# Exploring a nanobody interface on glucokinase

The target is glucokinase from Actinomycetota, possibly just one domain of the protein. The site is built mostly from helices, with some loops, and mixes small hydrophobic side chains with histidines and charged residues.

Target sequence: MPEADRPSDDRLVVLVNGLPGAGKSTLSRPLAHLLGLPLFSKDLIKETWADILGATPPDGRSQREWNALFGAAASQTMWNLLGTSPCGGIVDSPLPAGMRHHVEAGLANAEVARPLEIWCDVPPELARRRREERWPSQHPIHGRLPRTPTRRHVQEPDPAGAQSGPLGLGPVLRVDTSGPVDVQAVASWCRGQ

Starting nanobody sequence: EVQLVESGGGLVQPGGSLTLSCAASGFNIIILPMGWYRQAPGKKRELVAGITVLGGATYMDSVKGRFTISRDNAKNSVYLQMNSLRAEDTAVYYCAADDVGDYGIIRYWGQGTLVTVSS

The predicted pose of the binder on its target:
């Protein structure tokens, strides 16, 4: 049976979202510090495990499959840890629109009813350029095997990339991350919600 | 090469049941979230049910309590049990697998299987 009627969920949960290269981690790290909240970074989890287990598969499976295993494990770990947090947290993960139902499942698993969302807003061309510029310094688990689309089985591409924008599962703040960000203002917004 | 093959569609009367199957090859479904979508003529393709890597299931509101998504990792297959079928459930049903990478999402689709609910 579910627990008896709990106090209203006042945990502060913030989804930091945006295109790859939009500056999510640059924002999420100081934001977590200012709010005094744990940072649940999918990339940090993946990289930590890859540093220990190896960025290349030990057992003849493909590199694509190896990377996907780390991604799946990191994503599920992120939601599980959020669910155990009594104070909430900052989620730093790519959350494209095509993942909406996966994010809904993760929030339900973490018992989060009203997440806040920060959309790191940059022109797509700038986000792409930033992603490309950092590729040589990316952790091997991320940048070693660029994803090649396999279109033969696909009747339609997932339109997640066609509509870049926040998920809107709760209140949304759009933040221009093409230049310096007033992280204090972002933190104040989060606290006022 | 990633392949998803649906089966189990057909003609069924209202109130009836069908089980859809999706056999995957070219990847191990244990590492990818999976889902069932449907598309009626002239309508947008919509998520019917999703299942996470660890088996957490989500459903669209109109099918909750009637449909059950499940996965069998040993058979590399995903299933949709459809009970209490209604005329509005008539659609082509598609199996999907989501490869969520660091640079975006690639969704793989099967060819679809037709479900017709008609008296």
């Amino acid at each position: 049976m579910p627990e008896a009627d709990r106090p209203s969920d006042d945990r502060l949960v913030v989804l930091v979202n945006g295109l790859p290269g939009a500056g999510k981690s640059t924002l999420s790290r100081p934001l977590a510090h200012l709010l005094g909240l744990p940072l649940f970074s999918k990339d940090l989890i993946k990289e930590t495990w890859a540093d220990i287990l190896g960025a290349t598969p030990p057992d003849g499976r493909s590199q694509r499959e190896w990377n996907a295993l780390f991604g799946a494990a990191a994503s599920q770990t992120m939601w599980n840890l959020l669910g155990t947090s009594p104070c909430g947290g900052i989620v730093d993960s790519p959350l494209p629109a095509g993942m909406r139902h996966h994010v809904e499942a993760g929030l339900a698993n973490a018992e989060v009813a009203r997440p806040l969302e920060i959309w790191c807003d940059v022109p797509p061309e700038l986000a792409r350029r930033r992603r490309e510029e950092r590729w040589p310094s990316q952790h091997p688990i991320h940048g070693r095997l660029p994803r090649t689309p396999t279109r033969r089985h696909v009747q339609e591409p997932d339109p997640a990339g066609a509509q870049s924008g926040p998920l809107g599962l709760g209140p949304v703040l759009r933040v221009d991350t093409s230049g310096p960000v007033d992280v204090q203002a972002v933190a104040s917004w989060c606290r006022g919600q | 090469e990633v392949q998803l093959v649906e089966s189990g569609g057909g003609l069924v009367q209202p109130g009836g049941s069908l089980t859809l199957s999706c056999a995957a090859s070219g990847f191990n479904i244990i590492i990818l979230p999976m889902g069932w979508y449907r598309q009626a003529p002239g309508k947008k393709r919509e998520l019917v049910a999703g299942i996470t890597v660890l088996g957490g299931a989500t459903y669209m509101d109109s099918v909750k309590g009637r449909f059950t998504i499940s996965r069998d990792n040993a058979k590399n297959s995903v299933y949709l049990q459809m009970n209490s079928l209604r005329a509005e459930d008539t659609a082509v049903y598609y199996c999907a697998a989501d490869d969520v990478g660091d640079y975006g999402i690639i969704r793989y689709w099967g060819q679809g299987t037709l479900v017709t609910v008609s008296s």

Every verdict on binding here rests on computed structures and their computed ranking, with nothing measured. Residues are numbered sequentially along each chain, not by an antibody scheme. Each variant is compared with the baseline, the best design so far. CDR1, CDR2 and CDR3 are the nanobody's binding loops.

## 1. Histidine in place of Asp98

Q: Asp98 in CDR3 rests against the target's His102 and hydrogen-bonds to it. Is binding impaired by histidine here?

A: Yes, it's predicted to be impaired. The variant has no reliable docked position, perhaps because a bulkier ring cannot reproduce the carboxylate's hydrogen bond.

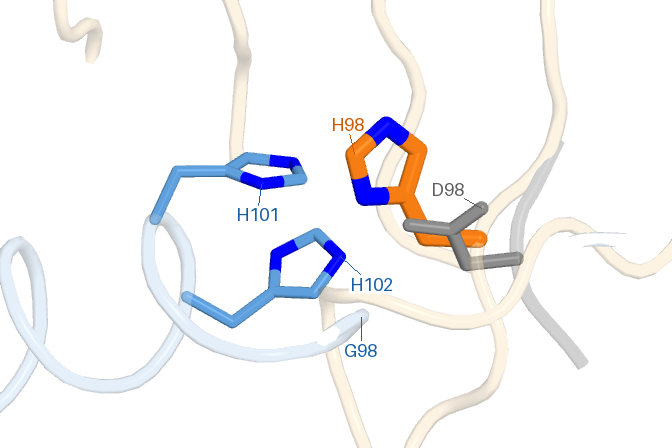
Histidine (orange) in place of Asp98 (gray), overlaid on the baseline pose, with target residues Gly98, His101 and His102 (blue). In every panel, a dashed line is a polar contact in that particular model; the description keeps to bonds found in a majority of the models.

## 2. Asparagine in place of Asp99

Q: Asp99 in CDR3 forms a salt bridge with the target's Arg64. Does asparagine improve binding?

A: No, predicted binding is worse, and the nanobody's placement becomes uncertain. Asparagine has aspartate's shape without its charge, so the charge probably helps this baseline.

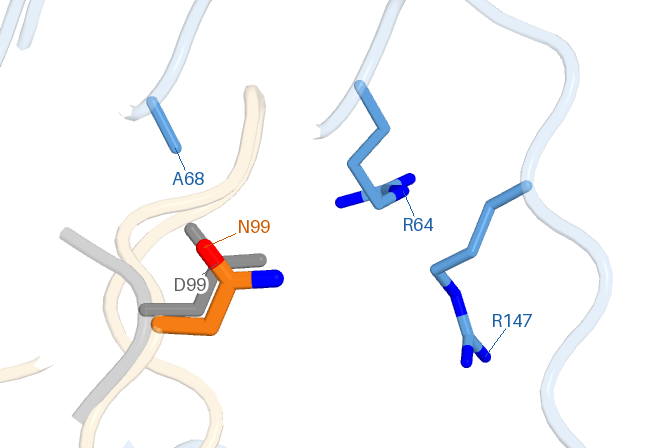
Asparagine in place of Asp99, with target residues Arg64, Ala68 and Arg147.

## 3. Glycine in place of Ile31

Q: Ile31 in CDR1 lies against Ala68 and Leu69 on a target helix. Does glycine improve binding, or is it a liability?

A: It's a predicted liability, and no trustworthy pose emerges. Glycine likely leaves that hydrophobic patch uncovered and may loosen the loop.

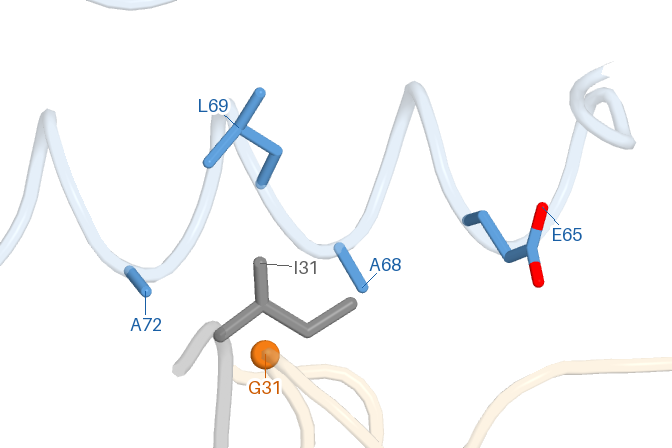
Glycine in place of Ile31, with target residues Glu65, Ala68, Leu69 and Ala72.

## 4. Glutamate in place of Asp102

Q: Asp102 in CDR3 makes a salt bridge to target Lys46 and a hydrogen bond to target His142, while sitting near the target's like-charged Asp43. Is binding impaired by glutamate?

A: Yes, modelled binding suffers, and the pose is unreliable. The charge is unchanged, so the extra length may be what fits poorly.

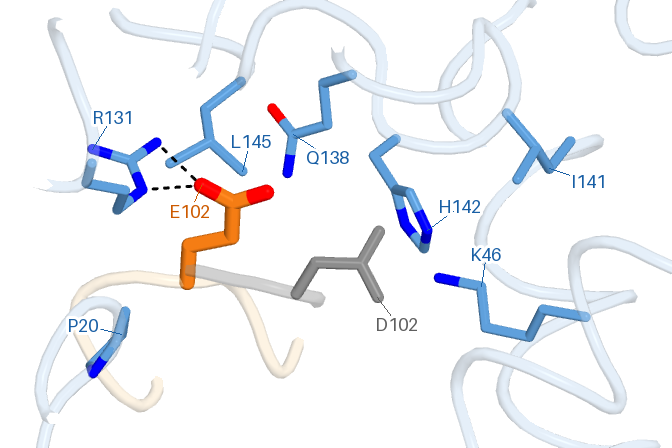
Glutamate in place of Asp102, with target residues including Lys46, Arg131 and His142.

## 5. Glycine in place of Asp99

Q: The baseline still pairs Asp99 with the target's Arg64. Does glycine here improve binding?

A: No, it's expected to make binding worse, and the docking is uncertain. Both glycine and asparagine remove the negative charge, a plausible shared cause.

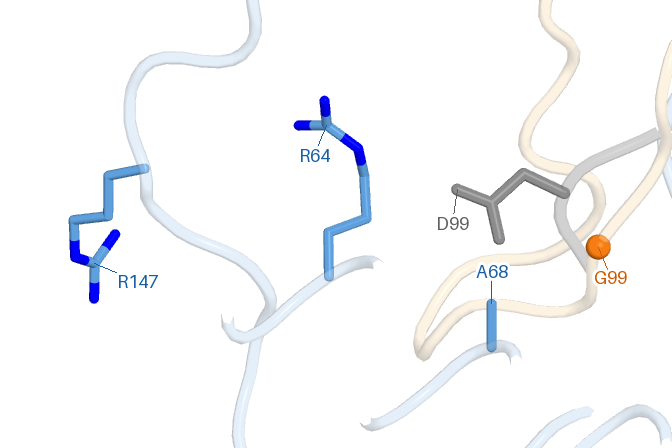
Glycine in place of Asp99, with target residues Arg64, Ala68 and Arg147.

## 6. Leucine in place of Ile105

Q: Ile105 in CDR3 sits against the target's Gly98 and Met99. Does leucine improve binding, or is it a liability?

A: It greatly improves predicted binding and joins the baseline. Leu105 touches the same residues, while the nanobody's Asp98 loses its packing against target His102, so the contacts alone don't explain the gain. Leucine branches farther from the backbone, which may fit this helical surface better.

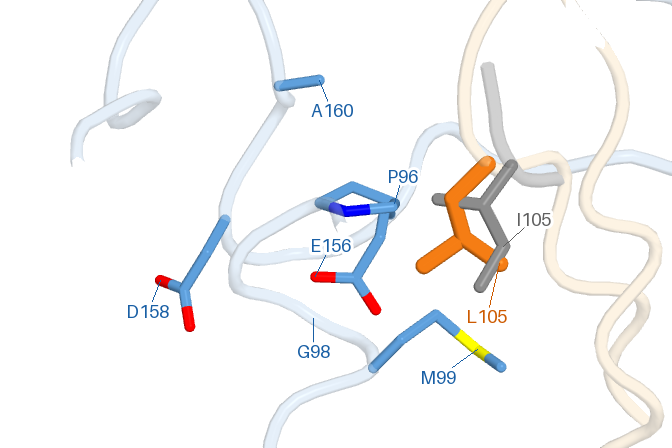
Leucine in place of Ile105, with target residues including Pro96, Gly98 and Met99.

## 7. Serine in place of Gly104

Q: Gly104 in CDR3 makes no consistent contact with the target. Is binding impaired by serine?

A: Yes, according to the prediction. Serine finds no lasting partner either, so contacts offer no explanation. The loop may need a backbone shape that glycine adopts more easily.

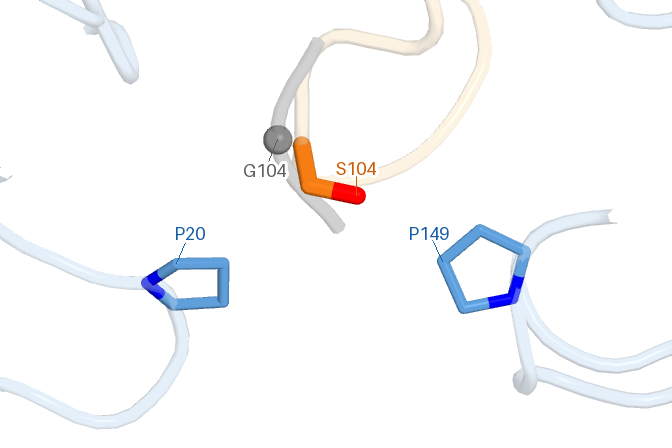
Serine in place of Gly104, with target residues Pro20 and Pro149.

## 8. Valine in place of Leu54

Q: Leu54 in CDR2 leans on the target's Gln76. Does valine improve binding?

A: Yes, computed binding improves, and the mutation is carried forward. Val54 still meets Gln76, while the nanobody's framework residue Trp109 loses contact with target Val154. A shorter side chain may sit more comfortably on the helix, though the contacts don't establish why.

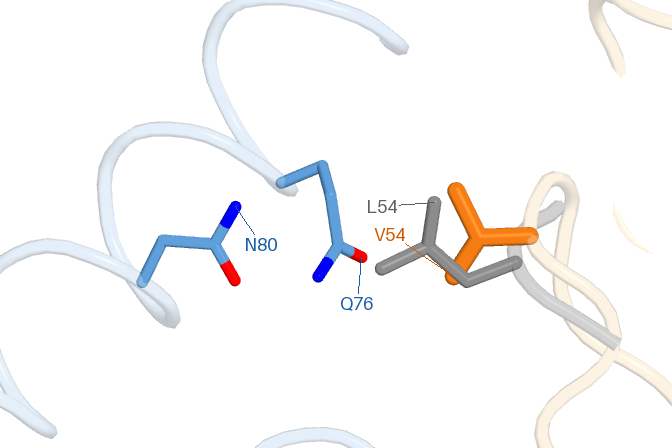
Valine in place of Leu54, with target residues Gln76 and Asn80.

## 9. Proline in place of Ile31

Q: In this baseline, Ile31 touches the target's Glu65, Ala68 and Leu69. Does proline improve binding, or is it a liability?

A: Neither; it's predicted to be about neutral, so isoleucine stays. Pro31 loses Glu65 but keeps Ala68 and Leu69. Elsewhere, the nanobody's Tyr103 gains contact with target Arg131, while its Thr58, Asp98 and Val100 lose target His101, Met99 and Pro94, respectively. Unlike glycine, proline has a ring to cover the hydrophobic patch, which may be enough.

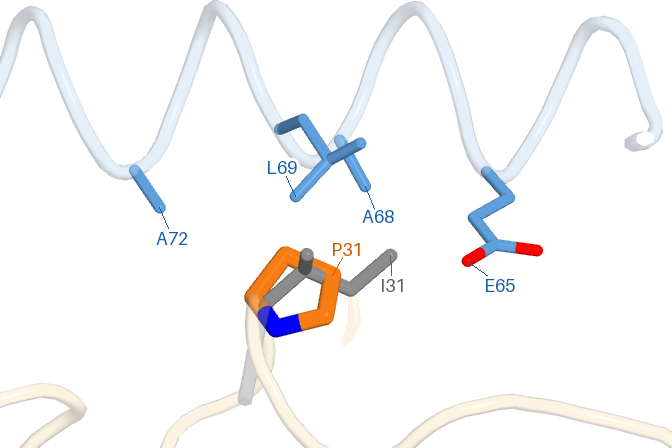
Proline in place of Ile31, with target residues Glu65, Ala68, Leu69 and Ala72.

## 10. Leucine in place of Arg107

Q: Arg107 in CDR3 hydrogen-bonds to the backbone of the target's Gly98. Is binding impaired by leucine?

A: Yes, predicted binding is severely impaired, with no dependable pose. Leucine's side chain cannot donate a hydrogen bond, so the loop probably loses an anchor.

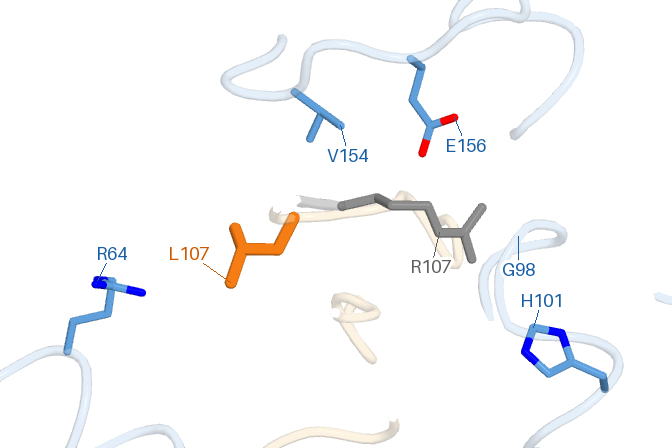
Leucine in place of Arg107, overlaid on the baseline pose, with target residues including Gly98, His101 and Glu156.

## 11. Aspartate in place of Tyr103

Q: Tyr103 in CDR3 rests on the target's Leu145. Does aspartate improve binding?

A: Yes, modelled binding improves, making this the new baseline. Asp103 touches target Pro20 and forms a salt bridge with target Arg131. The backbones of the nanobody's Val100 and Gly101 gain hydrogen bonds to target Lys42 and Lys46, respectively, and Val100 trades target Pro94 for Gly71.

Meanwhile, the nanobody's Asp98 loses contact with target Met99, and its Asp99 loses the bridge to target Arg64. The new polar contacts with positively charged residues plausibly outweigh those losses.

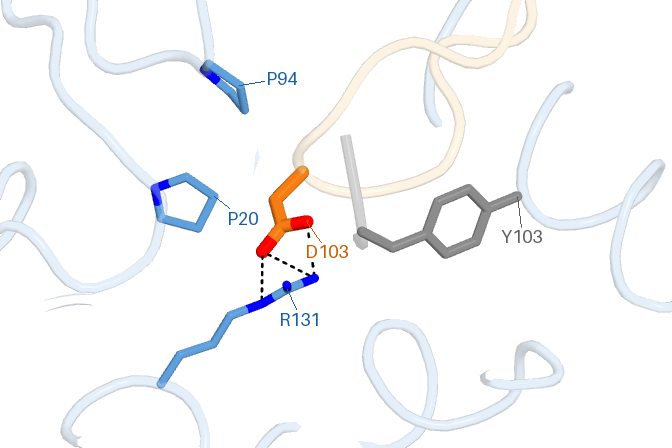
Aspartate in place of Tyr103, with the previous nanobody overlaid on the new pose beside target residues Pro20, Pro94 and Arg131.

## 12. Valine in place of Leu105

Q: The nanobody's Leu105 covers the target's Gly98 and Met99. Does valine improve binding, or is it a liability?

A: It's a large predicted liability. Val105 reaches only Met99, the nanobody shifts, and the contacts with target Lys42, Lys46 and Gly71 disappear. Valine is shorter and, like isoleucine, branches next to the backbone, suggesting that leucine's shape matters beyond its hydrophobicity.

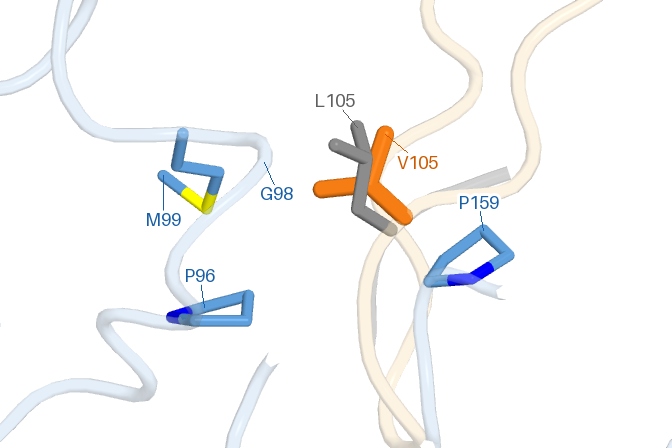
Valine in place of Leu105, with target residues Pro96, Gly98, Met99 and Pro159.

## 13. Histidine in place of Arg107

Q: The nanobody's Arg107 still hydrogen-bonds to the backbone of target Gly98. Is binding impaired by histidine?

A: Yes, computed binding is far worse. His107 only grazes Gly98 and the target stretch from His153 to Glu156. The bridge from the nanobody's Asp99 to target Arg64 returns without rescuing the variant. Histidine can donate hydrogen bonds, but it probably lacks arginine's reach.

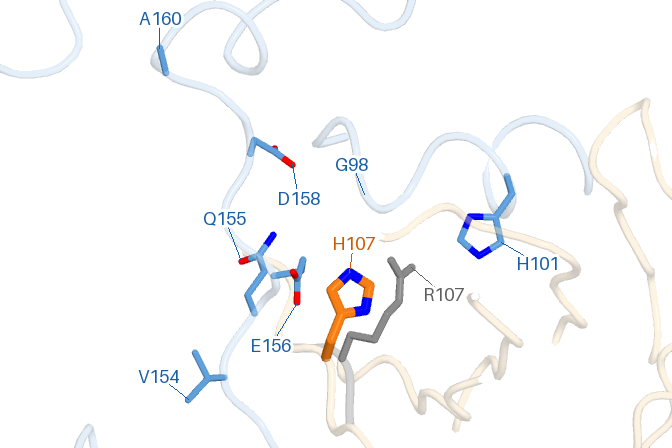
Histidine in place of Arg107, with target residues including Gly98, Val154, Gln155 and Glu156.

## 14. Aspartate in place of Thr58

Q: Thr58 in CDR2 sits against the target's Ala105. Does aspartate improve binding?

A: No, it makes predicted binding much worse. Asp58 meets target His101 instead, and the pose moves. The nanobody's Gly101, Asp102 and Trp109 lose their respective contacts with target Lys46, Leu145 and Glu156. A carboxylate is likely a poor partner for alanine's methyl group.

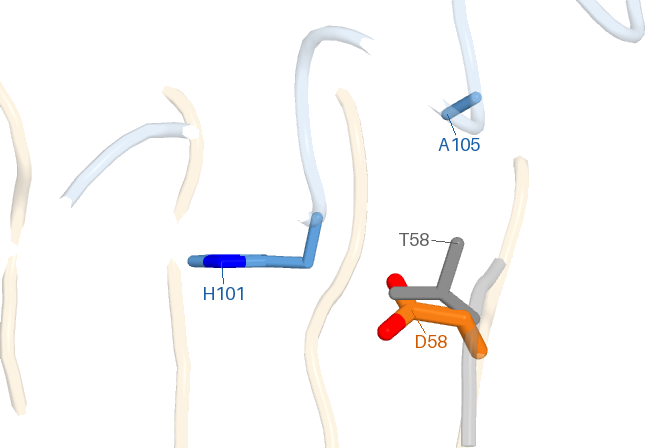
Aspartate in place of Thr58, with target residues His101 and Ala105.

## 15. Methionine in place of Thr58

Q: The baseline keeps Thr58 against target Ala105. Does methionine improve binding, or is it a liability?

A: It's a serious liability in the prediction. Met58 touches target Glu104 as well as Ala105, while the nanobody's Trp109 loses target Glu156. With both charged and hydrophobic replacements faring badly, threonine's compact shape may be what suits this spot.

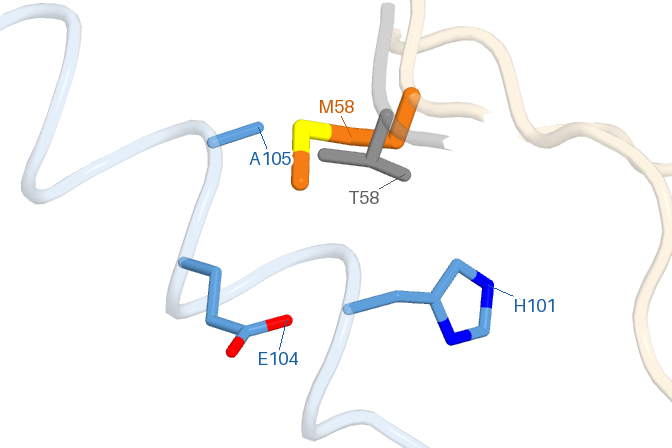
Methionine in place of Thr58, with target residues His101, Glu104 and Ala105.

## 16. Asparagine in place of Val53

Q: Val53 in CDR2 only brushes the target's Ala72 and Gln76. Is binding impaired by asparagine?

A: No, predicted binding is roughly preserved, and the baseline keeps valine. Asn53 just skims Ala72, so this position probably contributes little.

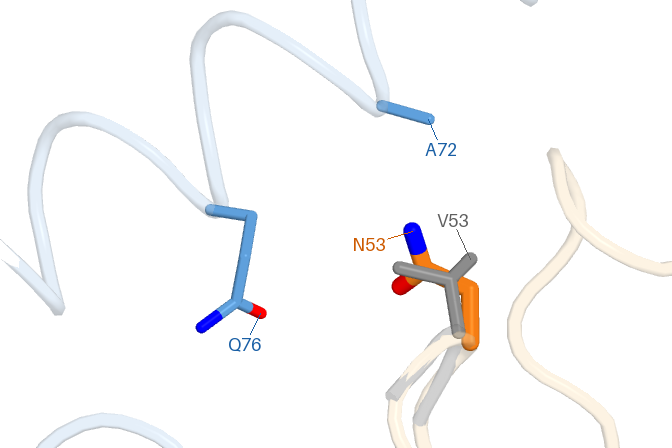
Asparagine in place of Val53, with target residues Ala72 and Gln76.

## What this target wants

The best design is variant 11, with valine in place of Leu54, aspartate in place of Tyr103 and leucine in place of Ile105. Its predicted binding is far better than the starting design's, and its interface is modelled with confidence.

Final sequence: EVQLVESGGGLVQPGGSLTLSCAASGFNIIILPMGWYRQAPGKKRELVAGITVVGGATYMDSVKGRFTISRDNAKNSVYLQMNSLRAEDTAVYYCAADDVGDDGLIRYWGQGTLVTVSS

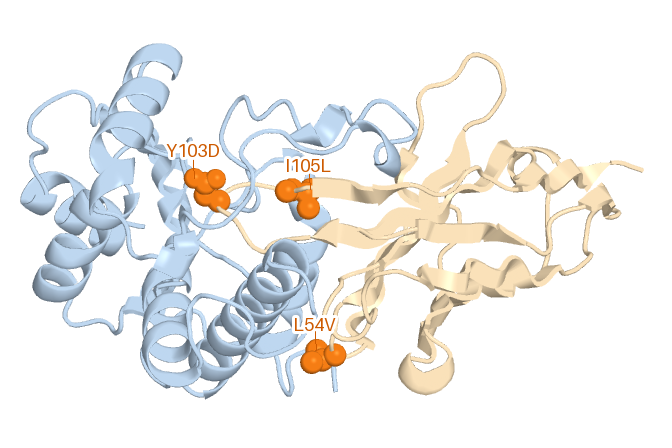
The final complex, with the target pale blue, the nanobody pale orange and the mutated side chains Val54, Asp103 and Leu105 as orange spheres.

The predictions favor an interface carried mainly by CDR3. Around the target's Gly98 and Met99, they prefer the shape of the nanobody's Leu105 and the long hydrogen-bond donor of its Arg107. They also favor short acidic side chains, with Asp98 facing target His102, Asp103 facing target Arg131, and aspartate over glutamate at nanobody position 102. The loop's backbone engages target Lys42 and Lys46. The nanobody's Asp99 is preferred in the starting design, although its salt bridge is absent from the final one.

Outside CDR3, the predictions favor modest side chains against the helices: isoleucine or proline at position 31 over target Ala68 and Leu69, valine at 54 against target Gln76, and threonine at 58 against target Ala105. Position 53 tolerates asparagine.

They argue against glycine at nanobody position 31, aspartate or methionine at 58, histidine at 98 and serine at 104. Valine or isoleucine at 105 and shorter replacements for Arg107 are expected to be especially costly.